Side-chain replacements in a nanobody against an acyl-CoA N-acyltransferase

The target is an acyl-CoA N-acyltransferase from the Sordariomycetes, a class of fungi, and the sequence shown may be one domain of it.

Target sequence: MITDGLATAFQSKRLTFRALEDNEADRDFLFTQIENDPVSTALANPAMVVPRSSKSAQALVSELAKSTLAVIVCLTPEAAAPRDVPPQGTALPSMPAPPTPPPSTPTPTSALTPIGFMFLGWGGTPPDRAQHRCTELGLQLVAAFQGQGYGAEAVDWGVDWAFRFGGLHRVTIKTVGYNARAQHLYARLGFVEEGRSREAHWHDRKWYDVVSYGMLEGEWAKLRGLEE

Starting nanobody (VHH): EVQLLESGGGEVQPGGSLRLSCAASGFSISIVGISWYRQAPGKQREWVSVINRGGTTYYAESVKGRFTISRDNAKNTLYLQMSSLRAEDTAVYYCTSALSTGKRRPNIKEYWGQGTLVTVKP

In silico complex, binder last:
């Protein structure tokens, strides 16, 4: 049936990918845990490391809304449940749940724990270049959720979406030369290094290369054991 | 069934050389990146090297210039040529890969070999 597997199309093993909403909760999440975390910004984002105002979160939401795909990366309820032991040998602090709101009104209960955001095609594809069917994937995870395989899981889902539903031919990802974890991740996932922009990223008084990766639909199909 | 089998470990003097092998079965090593990791006694497992599907190689800073990763796609085998070995290179060495196996929903699984011990005598 053409509908086989579609009931879980927006999920991976441990993650749910939901639409970004222009609401207070998503703006607050992006503002406090993404844009004002200098560690994850230095790893995932070419932007200057600065304290960000709340207007920056609004601008981020506006740009993400133009993207070919923009999602909040969330743990499924099963993955967010308390565990007897940490998922890895190094215990990273999980994000504590916010304090329970006062009992005066019911707060909408979310079974989903946001841990980051992902996009394909920042700001949208220019119409006169749409024939190339190529987009860049970007991902930033909250620091507490890094190093647990969630990045690989999210990128794999994003690539799957791109080739199965996005109609894309090619997906690209960039990272900074000091981000060895991202370089390992993309190599392990089957991306091909396509080039280095020498000294294209300045951080803390040093220049670093920007490393570019790509994956073609045919390469992805081989990875998944799909026939052409 | 996906399997990774390391071999080639052993004892060696400082400054010596060893070549590790990792025979893969159940998938082609030419379609994904494949890596070496190591774990010294009492320490966390650490990344050593990776070769991506396009053949580009990456190395941890501690091994650059001394170790060379390569593969033979026809034999479906990954190699790590280790030279100028030091006492701090003593560890169990693992090869590893991550494969997306889901047909309708992506499902990444990590596969690890059992490891091969490298001992560099003081």
């Amino acid at each position: 049936m053409i509908t086989d597997g579609l009931a879980t199309a927006f999920q991976s093993k441990r993650l749910t990918f939901r639409a970004l909403e222009d609401n207070e909760a998503d703006r607050d999440f992006l503002f406090t845990q993404i844009e004002n975390d200098p560690v994850s910004t230095a790893l995932a984002n070419p932007a200057m490391v600065v304290p960000r105002s709340s207007k920056s979160a609004q601008a981020l939401v506006s740009e993400l809304a133009k993207s070919t795909l923009a999602v909040i990366v969330c743990l499924t309820p099963e993955a967010a449940a308390p565990r007897d032991v940490p998922p890895q040998g190094t215990a990273l602090p999980s994000m504590p749940a916010p304090p329970t709101p006062p009992p005066s009104t019911p707060t909408p209960t979310s079974a989903l724990t946001p841990i980051g955001f992902m996009f394909l095609g920042w700001g949208g594809t220019p119409p006169d270049r749409a024939q190339h069917r190529c987009t860049e994937l970007g991902l930033q995870l909250v620091a507490a959720f890094q190093g647990q395989g969630y990045g690989a899981e999210a990128v794999d889902w994003g690539v799957d979406w791109a080739f199965r539903f996005g109609g894309l031919h090619r997906v690209t990802i960039k990272t900074v030369g000091y981000n060895a974890r991202a370089q390992h991740l993309y190599a392990r996932l089957g991306f091909v290094e396509e080039g280095r922009s020498r000294e294209a990223h300045w951080h803390d008084r040093k220049w670093y290369d920007v490393v570019s990766y790509g994956m073609l639909e045919g390469e992805w199909a081989k990875l998944r054991g799909l026939e052409e | 069934e996906v399997q990774l089998l390391e071999s080639g470990g052993g004892e060696v003097q400082p400054g010596g050389s060893l070549r590790l092998s990792c025979a893969a079965s159940g998938f082609s090593i030419s379609i994904v990146g494949i890596s070496w990791y190591r774990q010294a006694p009492g320490k966390q497992r650490e990344w050593v090297s990776v070769i991506n599907r396009g053949g580009t190689t990456y190395y941890a800073e501690s091994v650059k210039g001394r170790f060379t990763i390569s593969r033979d796609n026809a034999k479906n085998t990954l190699y790590l040529q280790m030279s100028s070995l030091r006492a701090e290179d003593t560890a169990v060495y693992y090869c590893t890969s991550a494969l997306s196996t889901g047909k309708r929903r992506p499902n990444i699984k990590e596969y690890w070999g059992q490891g091969t011990l490298v001992t560099v005598k003081p």

Numbering is sequential along each chain and follows no antibody scheme. The site on the target is largely helical. The binder's CDR1 and CDR2 meet the region around target A187, E193, E219 and L223, while CDR3 covers target R188, the helix from A152 to R164, and loop residues near the N-terminus.

All structures and changes in binding described here are computed, not measured. Each variant is compared with the baseline, the best design so far, which at first is the starting nanobody.

1. R53K replaces a CDR2 arginine that lies against target G190, V192 and E219 and hydrogen-bonds to the E219 backbone. The predicted effect on binding is strongly unfavorable. The variant cannot be placed on the target with confidence, so its contacts are unknown. Lysine keeps the positive charge, which suggests that arginine's reach or its flat, hydrogen-bonding guanidinium group also matters.

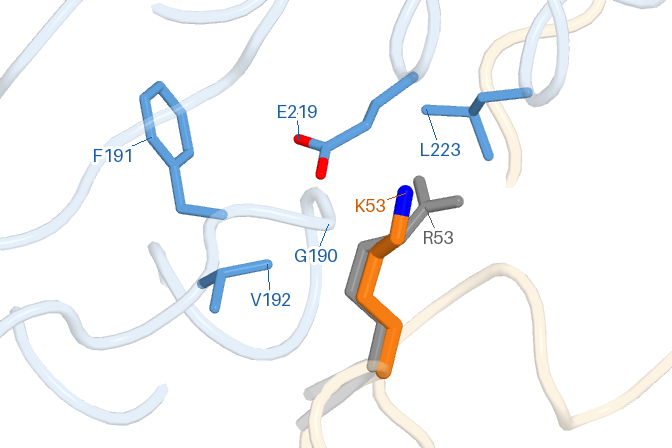
R53K, with the old side chain in gray, the new one in orange, and target G190, V192, E219 and L223 in blue. The close-ups each come from a single predicted structure, whose polar contacts are dashed; some don't hold up in repeat predictions, and the text doesn't count them.

2. P106R changes a CDR3 proline that rests on D156, W157 and D160 of a target helix. Computationally, the binder carrying P106R binds far less well than the baseline. No reliable binding geometry emerges. Arginine might seem to suit the two aspartates, but any attraction probably fails to make up for losing a compact ring that restrains the loop.

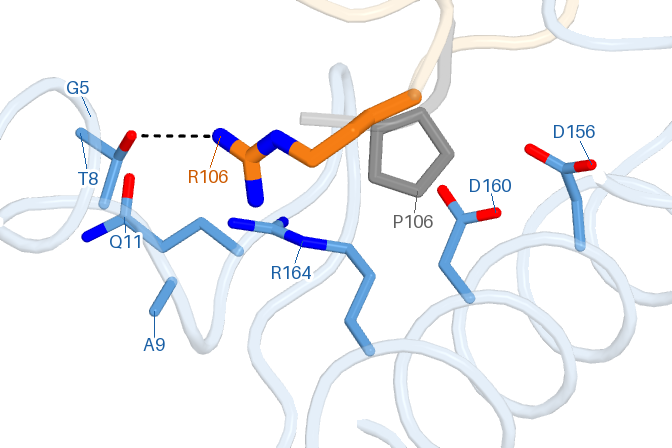
P106R, shown with target T8, Q11, D156, D160 and R164.

3. P106N exchanges the same proline, on target D156, W157 and D160, for a small, neutral amide. This variant is predicted to be a much weaker binder than the baseline. Its placement is also uncertain. Since a short side chain fares poorly too, bulk alone is an unlikely explanation, and the loss of proline's shape and rigidity fits both results.

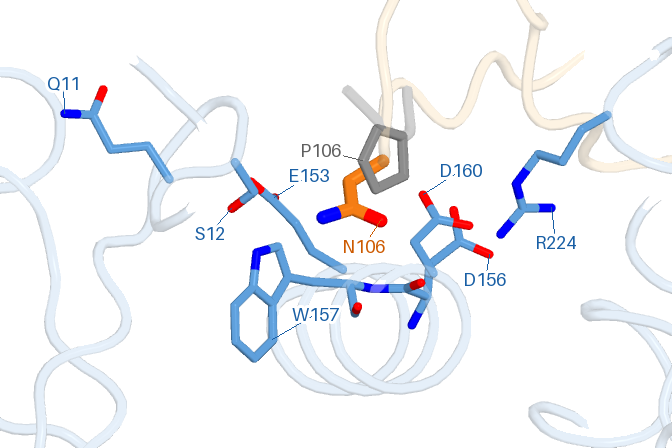
P106N, shown with target E153, D156, W157 and D160.

4. R53S puts a short hydroxyl side chain in place of the CDR2 arginine that spans target G190, V192 and E219. Should the binder carry R53S, its affinity is expected to fall sharply. There is no dependable complex to inspect. Serine is presumably too short to reach the target's E219 backbone, and together with R53K this points to a need for arginine itself.

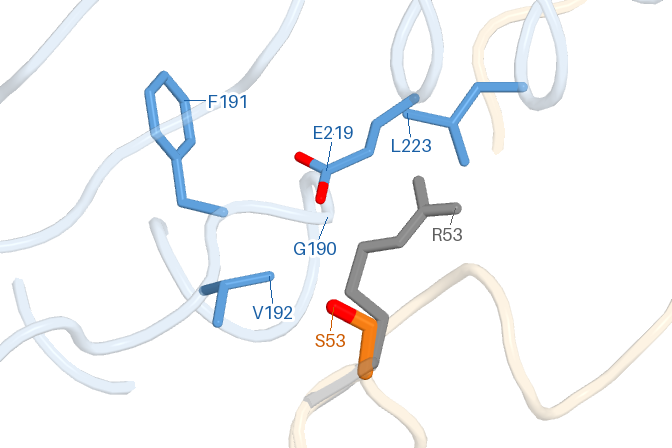
R53S, shown with target G190, V192, E219 and L223.

5. V32I adds one carbon to a CDR1 valine that sits against target L223. The direction of predicted binding is steeply downward. How the variant would sit on the target is unresolved. Isoleucine is hydrophobic and beta-branched like valine, so one possible reading is that this position has very little spare room.

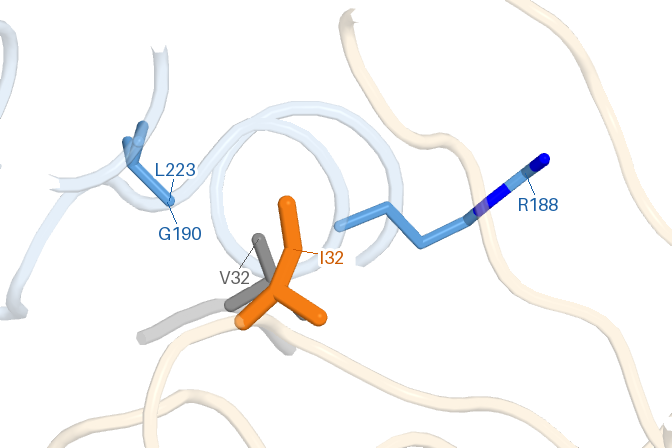
V32I, shown with target R188, G190 and L223.

6. V50F introduces an aromatic ring in CDR2, where valine contacts target A187. Once V50F is made, the modelled interaction is severely undermined. No trustworthy set of new contacts is available. The target's small alanine lets the binder come close to the helix, and a phenyl ring probably cannot fit between them.

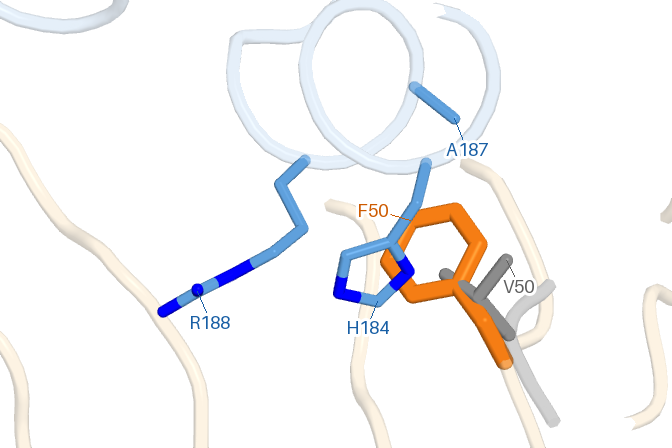
V50F, shown with target H184, A187 and R188.

7. V32S makes the CDR1 residue that touches target L223 smaller and polar. For binding to the target, the prediction is highly unfavorable. The bound arrangement is again in doubt. Serine likely gives up hydrophobic contact with the leucine, and since isoleucine also does badly, the position appears to select for both size and nonpolar character.

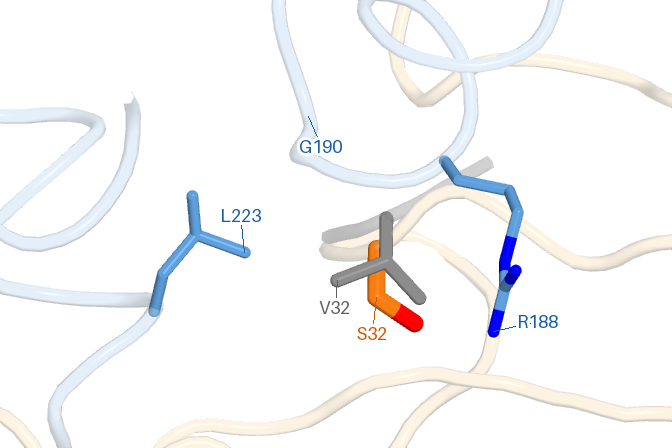
V32S, shown with target R188, G190 and L223.

8. S97H enlarges a serine near the start of CDR3 that only grazes target R188. In the calculation, the binder carrying S97H compares very unfavorably with the baseline. It finds no convincing position on the target. The serine's faint contact does not explain so large an effect, though an imidazole ring may crowd the base of the loop.

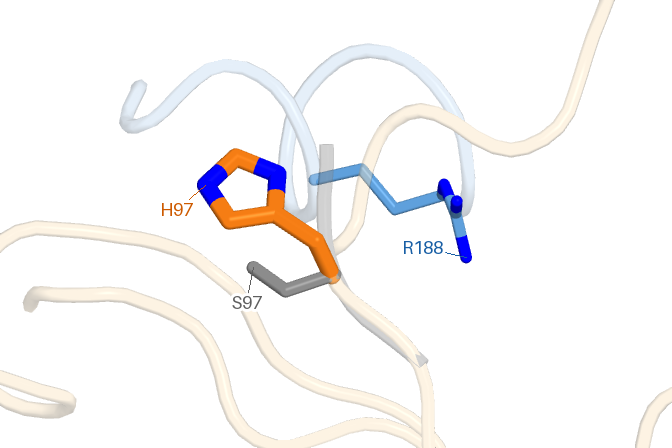
S97H, laid onto the baseline's pose and shown with target R188.

9. I108L moves the branch point of a CDR3 side chain that lies on target A152 and D156. The I108L variant is predicted to be a stronger binder than the baseline, and it becomes the new baseline. Leucine keeps both contacts and adds target L189, although binder P106 no longer rests on target D156. Branching farther from the backbone seems to let the same nonpolar volume bridge two target helices.

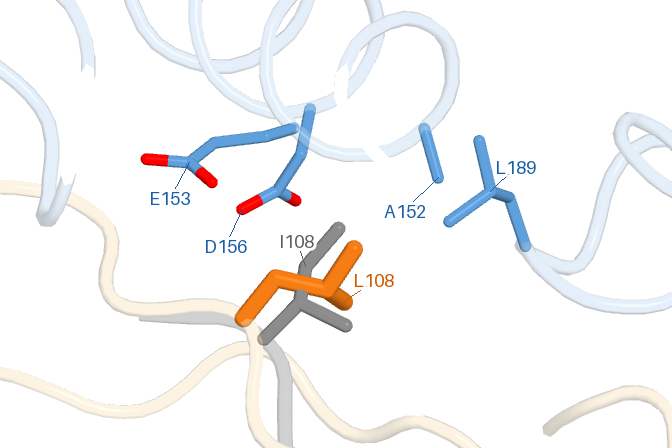
I108L, shown with target A152, E153, D156 and L189.

10. N107G removes a CDR3 side chain that lightly brushes target K13 and D156. With this replacement, affinity is expected to fall, so the baseline keeps its asparagine. Glycine retains only a marginal contact with target D156. Elsewhere, binder S100 gains a hydrogen bond from its backbone to target R224, but binder R105 loses its packing against target Q11 and S12. Glycine's flexibility may let the loop shift, so that the cost falls on a neighbor.

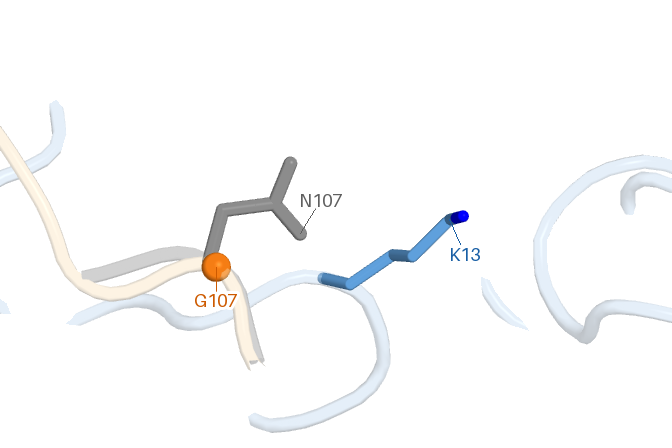
N107G, shown with target K13.

11. R105L replaces a CDR3 arginine that, in the current baseline, lies along target Q11 and S12 and hydrogen-bonds to Q11. Predicted binding moves downward, and the replacement is not kept. Leucine loses these interactions and makes only glancing contact with target T8 and R164. A shorter, nonpolar side chain is probably a poor match for this polar loop.

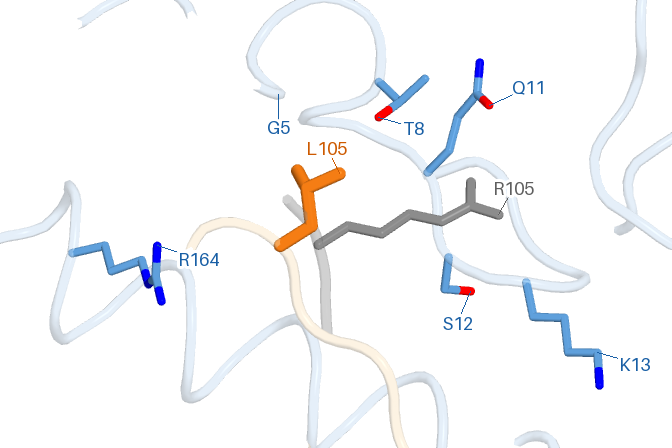
R105L, shown with target T8, Q11, S12 and R164.

12. R105Y puts tyrosine in place of the same arginine, the partner of target Q11 and S12. Once it is made, the computed interaction is weakened, and the baseline stays as it is. The ring covers target T8, Q11 and S12 but lacks the hydrogen bond to Q11. Leucine and tyrosine both give up that bond and the positive charge, which suggests that packing alone is not enough here.

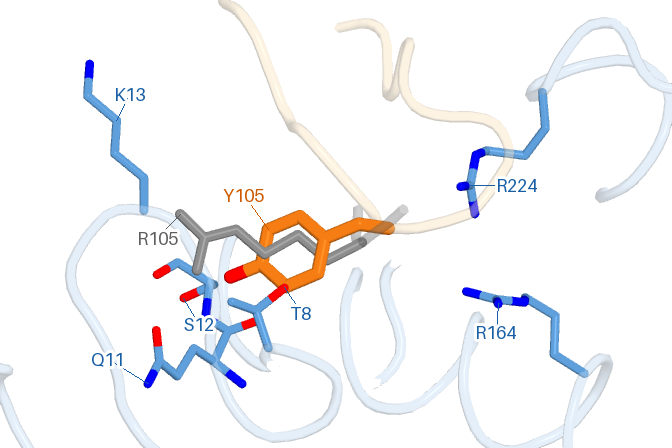
R105Y, shown with target T8, Q11, S12 and R164.

13. N52D turns an amide into a carboxylate in CDR2, where asparagine rests against target A187. The predicted effect is favorable, and N52D joins I108L in the baseline. Aspartate keeps the contact with target A187 and adds a hydrogen bond to the backbone of target E193, while binder R105 gains contact with target T8. A carboxylate is a strong acceptor for a backbone NH, which plausibly explains a gain even beside an acidic target residue.

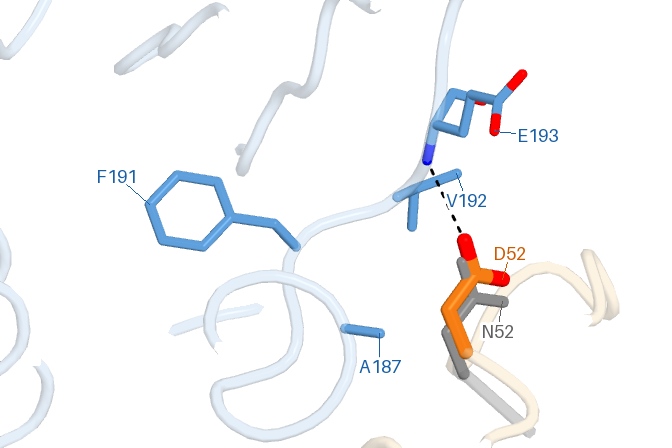
N52D, shown with target A187, F191, V192 and E193.

14. I34M changes a CDR1 isoleucine that has no consistent contact with the target. Computationally, the binder carrying I34M binds comparably to the baseline, and isoleucine is retained. Methionine makes no lasting contact either, and binder R105 loses its packing with target T8. Exchanging one hydrophobic residue for another off the contact surface apparently matters little here.

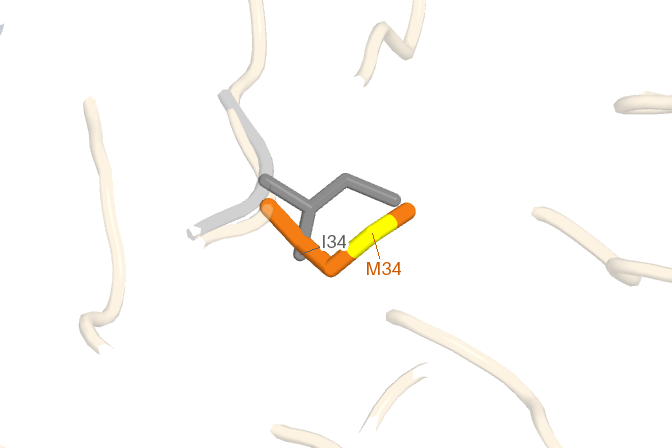
I34M, with no target residue near enough to be drawn.

15. A98L extends a CDR3 alanine that contacts target R188. The A98L variant is a stronger predicted binder than the baseline and is carried forward. Leucine lies against both R188 and L189 of the target, while binder R105 loses contact with target T8. The added nonpolar contact with target L189, which binder L108 also touches, likely outweighs that loss.

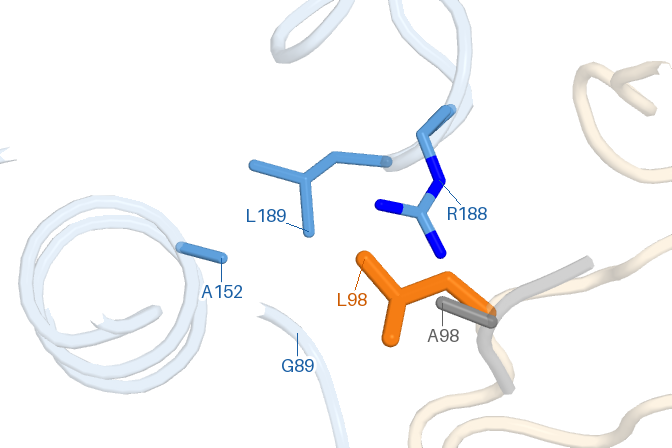
A98L, shown with target A152, R188 and L189.

The best design overall carries N52D, A98L and I108L. Its predicted binding is far better than that of the starting nanobody, and its interface is modelled with confidence.

Final sequence: EVQLLESGGGEVQPGGSLRLSCAASGFSISIVGISWYRQAPGKQREWVSVIDRGGTTYYAESVKGRFTISRDNAKNTLYLQMSSLRAEDTAVYYCTSLLSTGKRRPNLKEYWGQGTLVTVKP

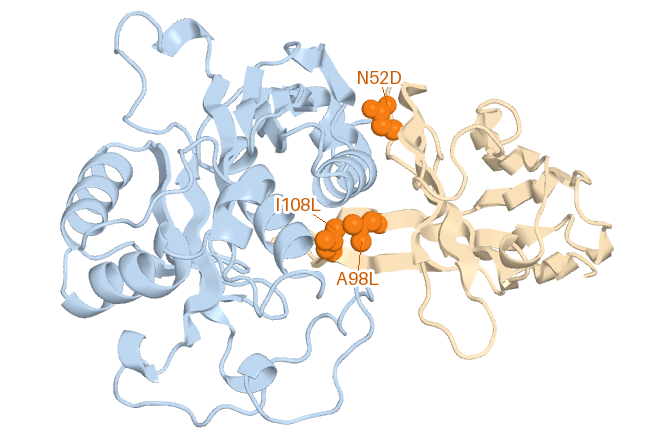
The whole final complex, with the target in pale blue, the binder in pale orange, and the side chains that differ from the start as orange spheres.

Against this target, the predictions favor leucines at binder positions 98 and 108, both reaching target L189. In CDR2 they favor side chains that hydrogen-bond to the target's backbone: aspartate at 52 for E193 and arginine at 53 for E219. In CDR3 they prefer arginine at 105 along target Q11 and S12, and proline at 106 against target W157 and D160. Compact valines suit binder positions 32 and 50, facing target L223 and A187 respectively.

Other modelled contacts are untested by replacement. Binder G33 forms a backbone-to-backbone hydrogen bond with target A187, binder S35, Y37 and W47 gather around target H184, binder Y58 hydrogen-bonds to target E193 and Y213, and binder E110 forms a salt bridge with target R188.

In the binder, the predictions disfavor extra bulk at 32, 50 and 97, serine at 32, glycine at 107, and the loss of R53, R105 or P106. Keeping the charge or adding just one carbon is no guarantee of a mild effect. What they favor is a side chain that keeps its existing contacts and adds a chemically suitable one.